# Designing a minibinder against ComGD

A histidine at the very end of the chain marks one edge of this binding site on competence protein ComGD from Lentilactobacillus farraginis. The site also takes in a strand surface, a glycine-rich loop and a hydrophobic N-terminal helix. All structures and changes in binding described here came from a prediction model, and none was measured in the lab.

Target sequence, possibly one domain of the protein: MLFLMAYLFLEGITFDWHAQTVAQTQLNILKNQPNKLKRICDKQTYNQIRKARQIKLSFTTDNQGGSGIAYYPAKINHSKYYGITLKINSEIPTKFTLVRIRYFGKH

Starting binder, 92 residues: MLERAVELALELAGRDVRVELPGGFSLRISRDSSGKYVLELTRVIRSSSSSFSYSRTHRVVTDDLRSKIEMHFPPREEELLEALEREKRRLQ

In silico complex, binder last:
């Protein structure tokens, strides 16, 4: 009983932690690739990412997406809210691609 | 599509509405004693081999329902609209 509950809890945390790690890593790479960064960002998000010295992405919920998509409301550099969309390329092994960052401002 | 969902959510929010979305998601919209909206975003993860499940609820309190729906539901806007329309029909 407790093992199944712990397993489900850890599986959920591991999935979200992996998604955050991949999103962080891909965003660090894209920060220095302006043409590719423009393809996934709205103008507001693009400008904020390009002017920042460092990028720290912090998901504020668990996965809110479905059907091949992982989605996370998030903060960037502890400021303002963004929507992070990841395509789930594979489930075994779990692989993600960061495909969209949308600006929402303060909430 | 999100605009229709927001309009419908505002229409129903006075009645403490709860809707189910595919994938074990649910949304409850209610109001607190100060008149602010309370959104409860729940995801249920079920074991395939037992009757056990795990759920996590994220609670958002706001006076701006539109902005919160627009932030939390972009990948699910069609599902949200369909669920809210179904709930409106049920309440009629």
């Amino acid at each position: 009983m407790l093992f199944l509950m712990a397993y489900l809890f850890l599986e959920g945390i591991t999935f979200d932690w992996h998604a955050q790690t991949v999103a962080q890593t891909q965003l660090n790479i894209l920060k220095n690739q302006p043409n590719k960064l423009k393809r996934i960002c709205d103008k507001q998000t693009y400008n904020q990412i390009r002017k920042a010295r460092q990028i720290k992405l912090s998901f504020t919920t668990d996965n809110q997406g479905g059907s091949g998509i992982a989605y996370y409301p998030a903060k960037i550099n502890h400021s303002k809210y963004y929507g992070i969309t990841l395509k789930i390329n594979s489930e075994i092994p779990t692989k993600f691609t960061l495909v969209r960052i949308r600006y929402f401002g303060k909430h | 599509m999100l605009e229709r969902a927001v309009e419908l959510a505002l229409e129903l929010a006075g009645r403490d509405v709860r809707v189910e979305l595919p994938g074990g998601f649910s949304l409850r919209i209610s109001r607190d004693s100060s008149g602010k909206y309370v959104l409860e975003l729940t995801r249920v993860i079920r074991s395939s081999s037992s009757s056990f499940s795990y759920s996590r609820t994220h609670r958002v309190v706001t006076d701006d329902l539109r902005s919160k729906i627009e932030m939390h539901f972009p990948p699910r806007e069609e599902e949200l609209l369909e669920a809210l329309e179904r709930e409106k029909r049920r309440l009629q």

In the starting design, the binder's fourth strand and nearby loop residues faced the target's helix and its loop around Asp62. The binder's second helix lay near the target's His107, with binder Met71 nestled among target Pro73, Tyr81, Phe104 and His107. Each step mutated the working design, meaning the best binder so far, and was compared with it.

## 1. Ile45Tyr

Ile45, on the binder's third strand, only grazed the target's Leu8. With tyrosine there, the binder was more likely to bind, by the model, and this became the working design. Tyr45 formed a hydrogen bond to target Asp62. Its longer reach and hydroxyl group probably let a nearly idle position engage a carboxylate, which isoleucine cannot do.

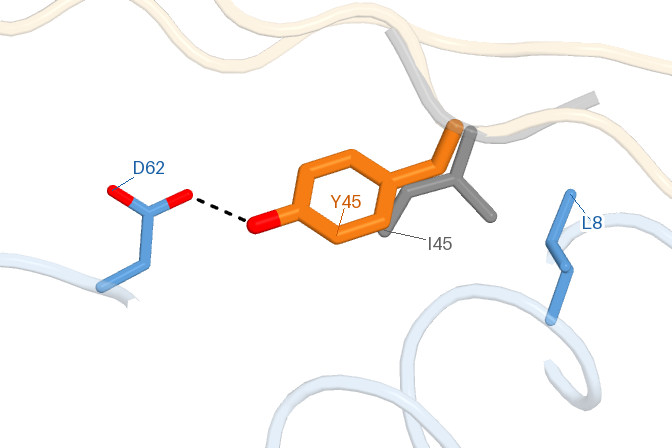
Ile45Tyr near target Leu8 and Asp62, with the old side chain in gray, the new one in orange and target residues in blue. In every panel, a dashed line is a polar contact in that particular model; the description keeps to bonds found in a majority of the models.

## 2. Phe25Leu

Phe25, on the binder's second strand, rested against Gln64 in the target's loop. Leucine left the predicted chance of binding about the same, and the working design kept phenylalanine. Leu25 still met Gln64, while around target Gly65 the binder gained contacts through Arg43 and Arg76 and lost one through Pro75. An aromatic ring was apparently not essential here.

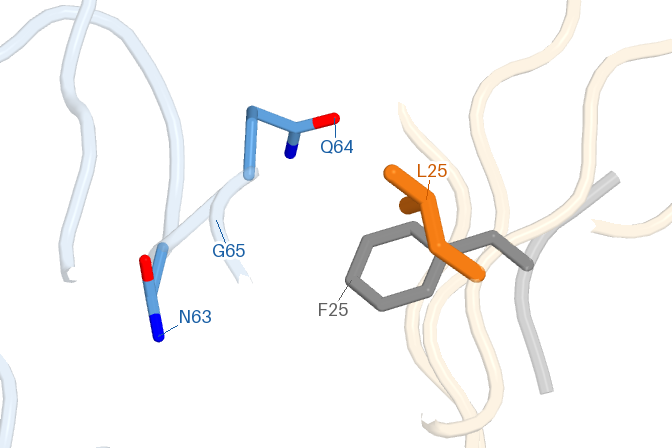
Phe25Leu beside target Asn63, Gln64 and Gly65.

## 3. Tyr54Gly/His58Asn/Arg76Leu

On the binder's fourth strand, Tyr54 covered target Leu8 and Phe9 and hydrogen-bonded to the Leu8 backbone. His58 lay against target Thr61 and bonded to both the side chain and backbone of Asp62. Arg76, in a binder loop, bonded to the backbone of target Gln64 and Gly65.

The model rated the triple mutant far less likely to bind, and it was dropped. It could not be placed reliably on the target, so its contacts are unknown. Removing a ring, shortening a polar side chain and taking away a hydrogen-bond donor could each have hurt, and this step could not separate them.

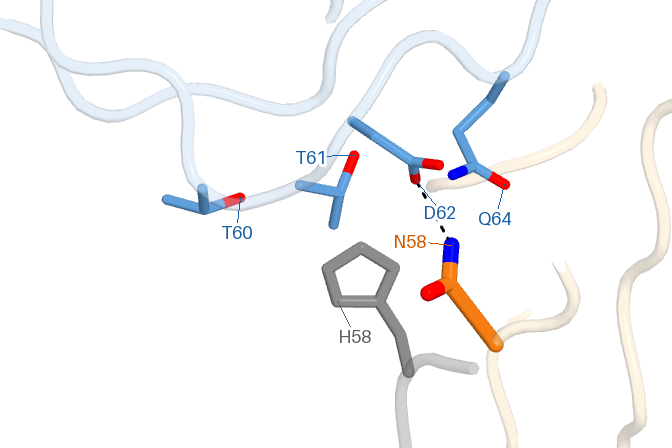
His58Asn with target Thr60, Thr61, Asp62 and Gln64.

## 4. His72Gln

His72, in the binder's second helix, sat against the target's Pro73. Binding became less likely in the model, so histidine stayed. Gln72 only brushed target Gln64, Tyr71 and Pro73, and the binder lost the His58 bond to the Asp62 backbone and the Pro75 contact with Gly65. A flat imidazole may have fitted against proline better than a flexible amide did.

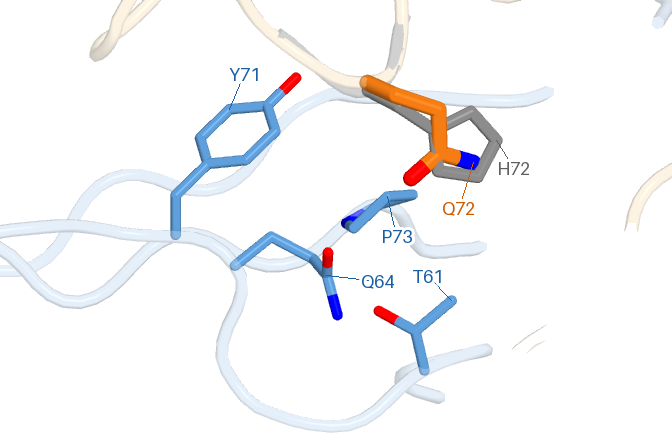
His72Gln among target Thr61, Gln64, Tyr71 and Pro73.

## 5. Phe25Asn

This step exchanged the Phe25 ring, which leaned on target Gln64, for a small amide. The variant was far less likely to bind, by the model, and was set aside. Asn25 made no lasting contact with the target. Some new contacts appeared elsewhere, but binder His58 and Arg76 lost their bonds to the backbone of target Asp62 and Gly65, respectively. Asparagine was probably too small and polar to support this loop.

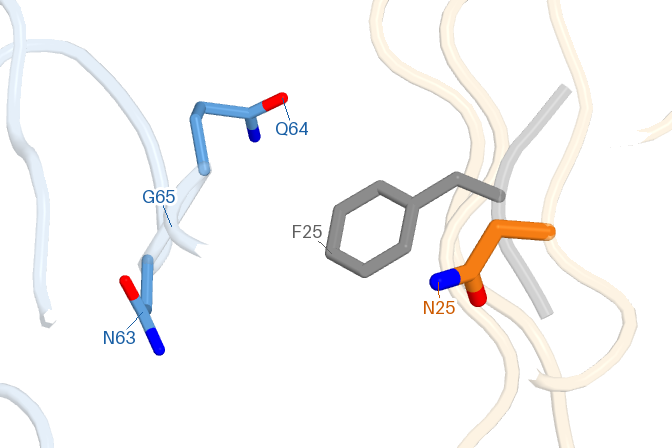
Phe25Asn next to target Asn63, Gln64 and Gly65.

## 6. Phe25Tyr/Arg43Thr/Arg46Tyr

Phe25 touched target Gln64. On the binder's third strand, Arg43 hydrogen-bonded to the backbone of target Asn63, and Arg46 made glancing contact with target Leu8. Together, the mutations made predicted binding far less likely, and none was kept. The model found no trustworthy arrangement for the complex. Threonine's short reach may have cost the Asn63 bond, but either new tyrosine could also have been responsible.

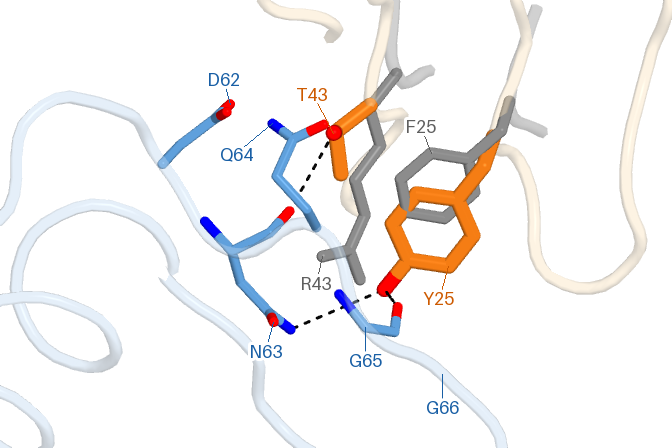
Phe25Tyr and Arg43Thr along the target's Asp62, Asn63, Gln64, Gly65 and Gly66.

## 7. Phe52Met

From a binder loop, Phe52 contacted Met1 and Leu4 at the target's N-terminus. The model found the methionine variant about as likely to bind, and the working design was unchanged. Met52 kept those partners and also reached target Met5. This greasy patch seemed to accept a flexible hydrophobic chain as readily as a ring.

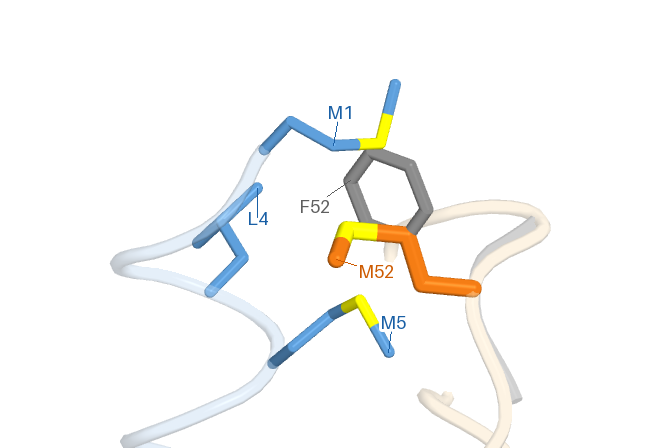
Phe52Met with target Met1, Leu4 and Met5.

## 8. Phe25Ile

Isoleucine was next to replace Phe25 opposite target Gln64. It lowered the modelled likelihood of binding and was not retained. Ile25 still touched Gln64, and the binder gained some contacts elsewhere while its Pro75 lost target Gly65. The contacts did not explain why isoleucine fared worse than leucine, although branching close to the backbone may have altered the fit.

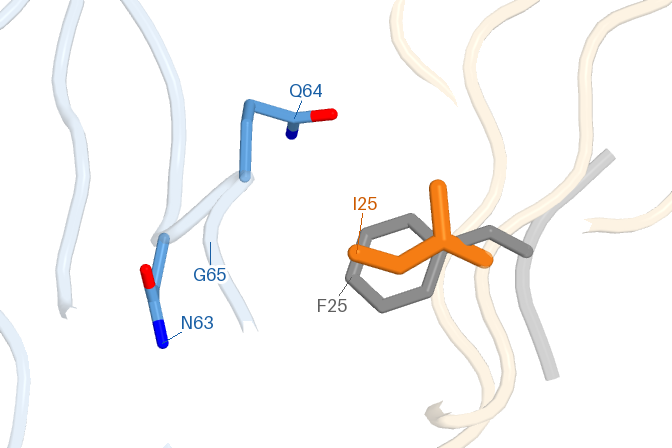
Phe25Ile facing target Asn63, Gln64 and Gly65.

## 9. Lys68Tyr

Lys68, in the binder's second helix, lay along the target's terminal His107. By the model, tyrosine left the binder far less likely to bind, so lysine remained. Tyr68 scarcely reached His107. Binder Arg56 gained a salt bridge to target Asp62, but the His58 bond to that residue's backbone and the Pro75 contact with target Gly65 disappeared. A bulky, rigid ring may have been unable to follow the histidine as a slender chain could.

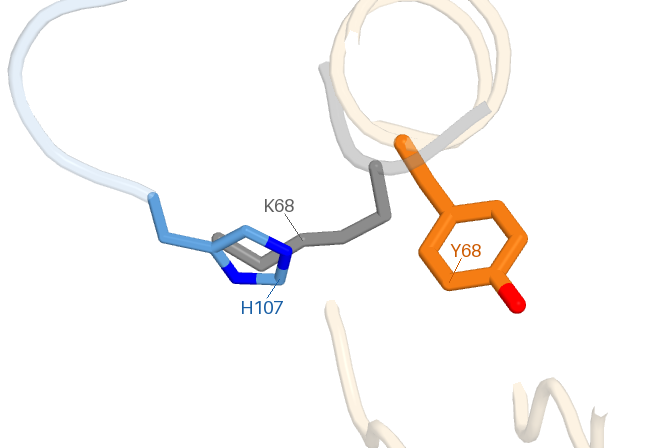
Lys68Tyr beside target His107.

## 10. Arg43Leu

Here Arg43, the hydrogen-bond partner of the target's Asn63 backbone, was mutated alone. Leucine made the binder far less likely to bind in the model, and arginine was kept. No dependable complex emerged. The position probably needed a long hydrogen-bond donor to reach the loop's carbonyl groups. That would also fit step 6, though it would not clear the other mutations made there.

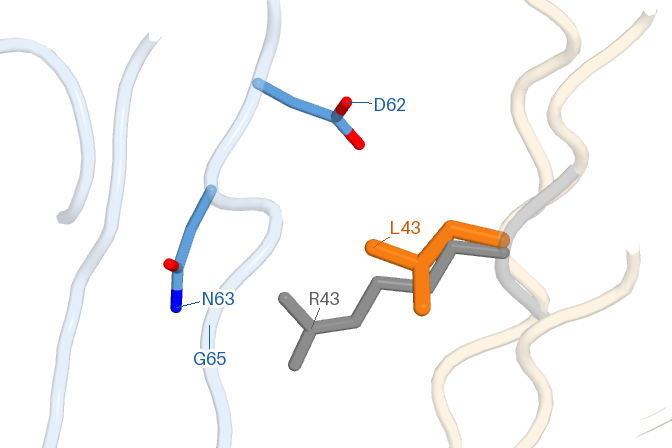
Arg43Leu, with the variant laid onto the earlier design's pose, near target Asp62, Asn63 and Gly65.

## 11. Arg76His

Arg76 made hydrogen bonds to the backbone of target Gln64 and Gly65. The histidine variant came out less likely to bind in the prediction and was discarded. His76 held on to Gln64 but not Gly65, which bonded to binder Arg43 instead. Arginine's length and broad guanidinium group probably spanned this stretch of backbone better.

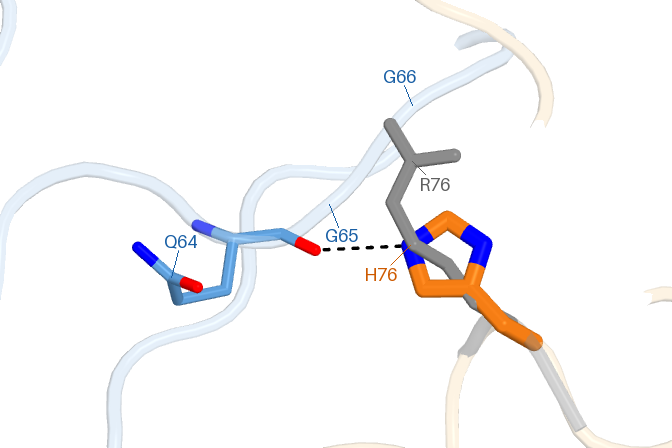
Arg76His with target Gln64, Gly65 and Gly66.

## 12. Phe25Pro

Proline took the place of Phe25, the neighbour of target Gln64. The model saw little difference in the likelihood of binding, and phenylalanine stayed. Pro25 touched Gln64, now joined by binder Leu41. Binder Arg43 and Pro74 gained contacts with target Gly65 and Phe104, respectively, while His58 lost its bonds to target Asp62 and Lys68 left target His107. These changes may have balanced out, even though proline usually suits a strand poorly.

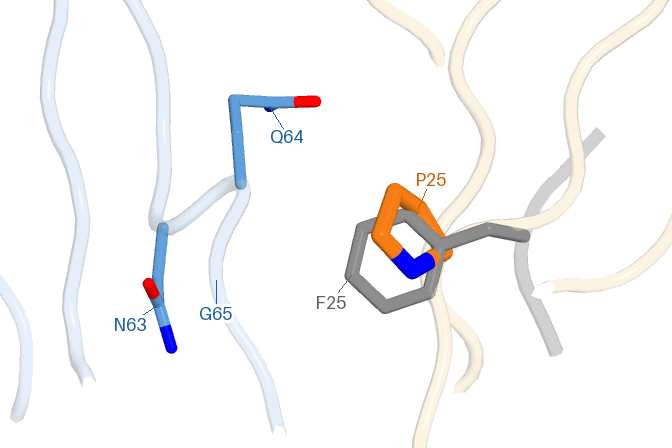
Phe25Pro alongside target Asn63, Gln64 and Gly65.

## 13. Lys68Glu

This mutation reversed the charge of Lys68, which rested on target His107. The resulting binder was more likely to bind, by the model, and became the working design, now carrying Tyr45 and Glu68. Glu68 stayed against His107 and added a hydrogen bond to it. Glutamate is slender like lysine, unlike the tyrosine of step 9, and its carboxylate probably made a better partner for the histidine.

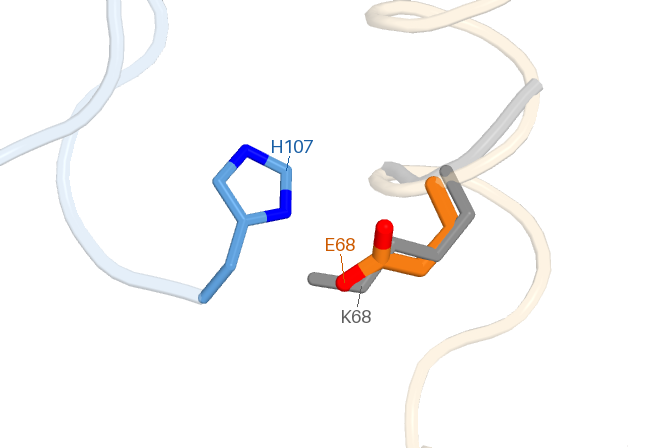
Lys68Glu next to target His107.

## 14. Phe25His

Histidine offered a smaller, polar ring where Phe25 met target Gln64. Predicted binding became less likely, and the mutation was not carried forward. His25 still contacted Gln64, but binder Arg76 lost its bond to that residue's backbone and Pro75 lost target Gly65. Both polar residues tried alone at position 25 had done worse than phenylalanine, suggesting a preference for nonpolar surface. Isoleucine's result implied that shape mattered too.

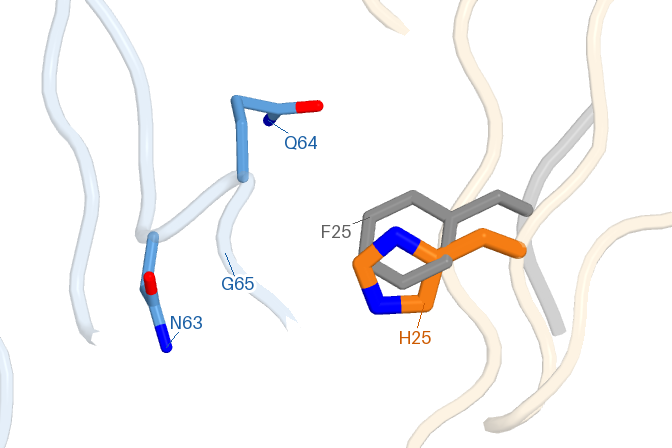
Phe25His with target Asn63, Gln64 and Gly65.

## 15. Phe52Leu

In the current working design, Phe52 lay against target Met5 and Leu8. Leucine made the binder neither more nor less likely to bind to any clear degree, by the model, and was not adopted at this step. Leu52 contacted target Met1, Leu4 and Met5. As with methionine, hydrophobic character appeared to matter more than exact shape.

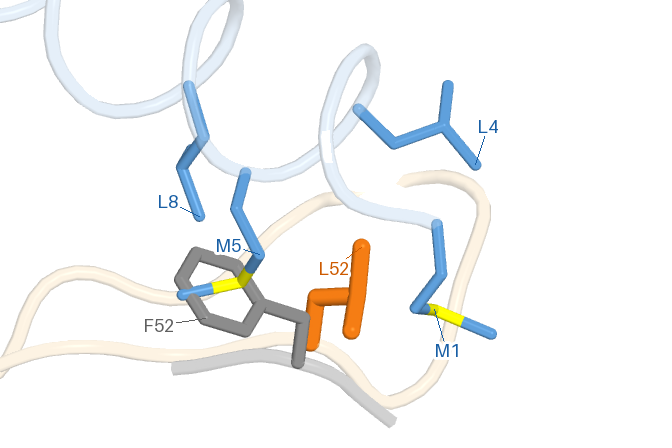
Phe52Leu among target Met1, Leu4, Met5 and Leu8.

## 16. Tyr54Val

Tyr54 covered Leu8 and Phe9 on the target's helix. The model judged the valine variant less likely to bind, so tyrosine remained. Val54 touched Met5 and Leu8, leaving Phe9 to binder Arg56, and binder Arg76 lost its bond to the target's Gln64 backbone. Valine was probably too small to replace the ring against Phe9, a shortfall that glycine in step 3 would have shared.

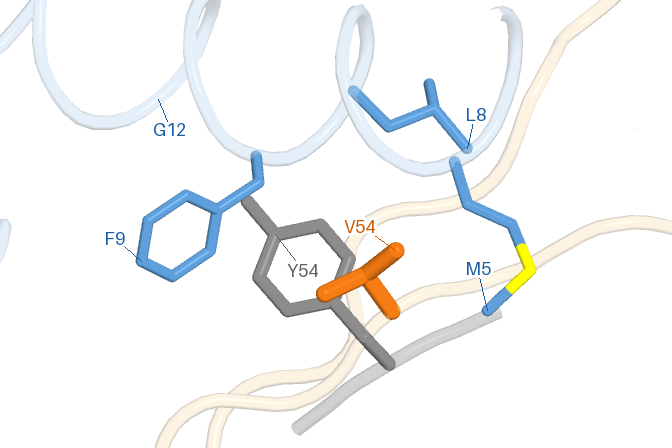
Tyr54Val with target Met5, Leu8, Phe9 and Gly12.

## 17. Arg56Tyr

Arg56, on the binder's fourth strand, formed a salt bridge with target Asp16 and lay against target Asp62. Tyrosine reduced the computed chance of binding and was left out. Tyr56 kept the Asp62 contact but had no salt bridge. With an aspartate on either side, this position likely benefited from a positive charge.

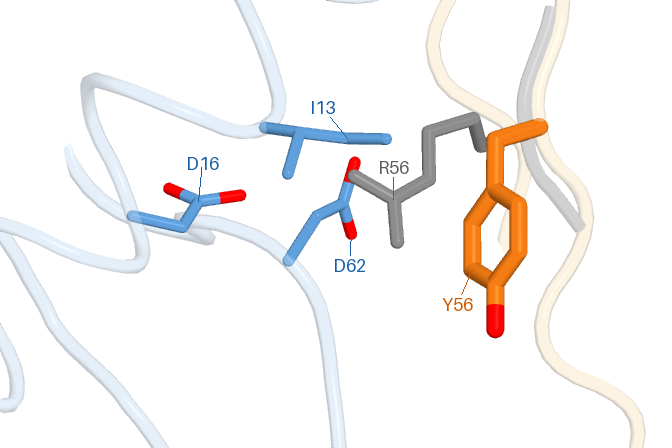
Arg56Tyr near target Ile13, Asp16 and Asp62.

## 18. Phe52Leu/Glu70Ala/Pro74Asp

Phe52 contacted target Met5 and Leu8. Glu70, in the binder's second helix, only skimmed target Phe104, and Pro74, in the following loop, sat against target Tyr71. This combination was more likely to bind, by the model, and became the working design.

Leu52 met target Leu4 and Met5, and Ala70 remained marginal to Phe104. Asp74 lay against target Tyr71 and Phe104 and formed salt bridges with target Arg100 and Arg102. Binder Pro75 shifted from target Gly65 to Ile69, while Arg76 settled against Gly65. Since Phe52Leu alone had changed little, the gain probably involved the other mutations. The new salt bridges offered a plausible reason, but Pro74Asp was never separated from Glu70Ala.

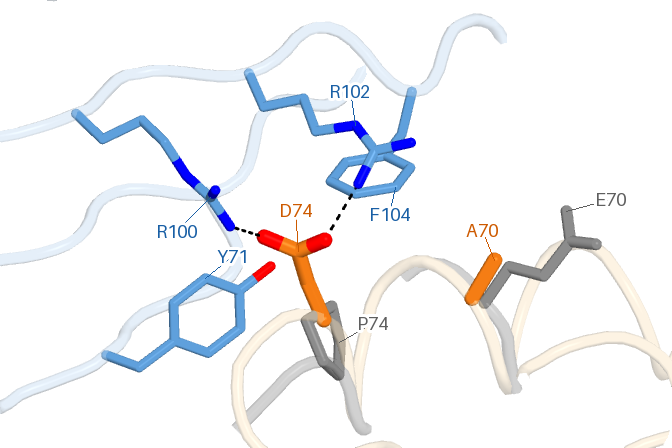
Pro74Asp and Glu70Ala with target Tyr71, Arg100, Arg102 and Phe104.

## The final design

The best design overall came from step 18 and differed from the start by Ile45Tyr/Phe52Leu/Lys68Glu/Glu70Ala/Pro74Asp. By the model, it was far more likely to bind than the starting binder, and its interface was predicted with confidence.

Final sequence: MLERAVELALELAGRDVRVELPGGFSLRISRDSSGKYVLELTRVYRSSSSSLSYSRTHRVVTDDLRSEIAMHFDPREEELLEALEREKRRLQ

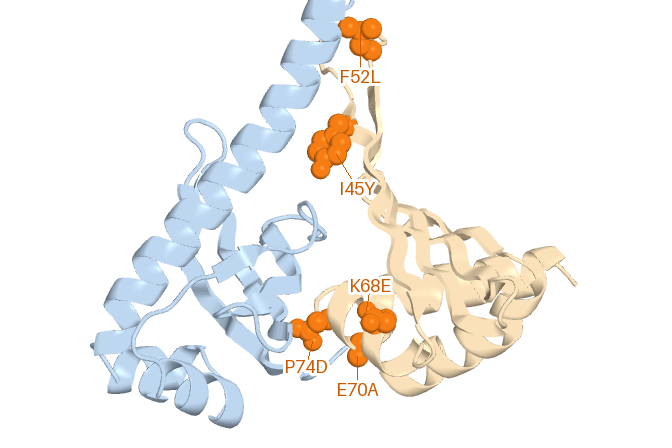
The whole final complex, with the target in pale blue, the binder in pale orange and side chains that differ from the start as orange spheres.

## What ComGD wants from a binder

Along the target's loop, the predictions favored long hydrogen-bonding side chains: binder Arg43 for the Asn63 and Gly65 backbone, Arg76 for the Gly65 backbone, and Tyr45 for Asp62. Opposite target Gln64, binder position 25 did about equally well with phenylalanine, leucine or proline. On the target's helix, the model preferred tyrosine at binder position 54 over Leu8 and Phe9, and arginine at 56 for Asp16. Position 52 accepted each hydrophobic residue tried.

At the other side of the site, the predictions favored binder Glu68 against target His107 and histidine over glutamine at binder position 72. Asp74 complemented target Arg100 and Arg102, although its benefit was seen only in combination. Binder Met71, with its backbone hydrogen bond to target Tyr71, and His58, against target Thr61, were in the interface at both start and finish, but neither was tested alone.

The predictions argued against giving up the binder's arginines at 43, 56 or 76, shrinking Tyr54, placing a bulky ring at 68, or putting asparagine, histidine or isoleucine at 25.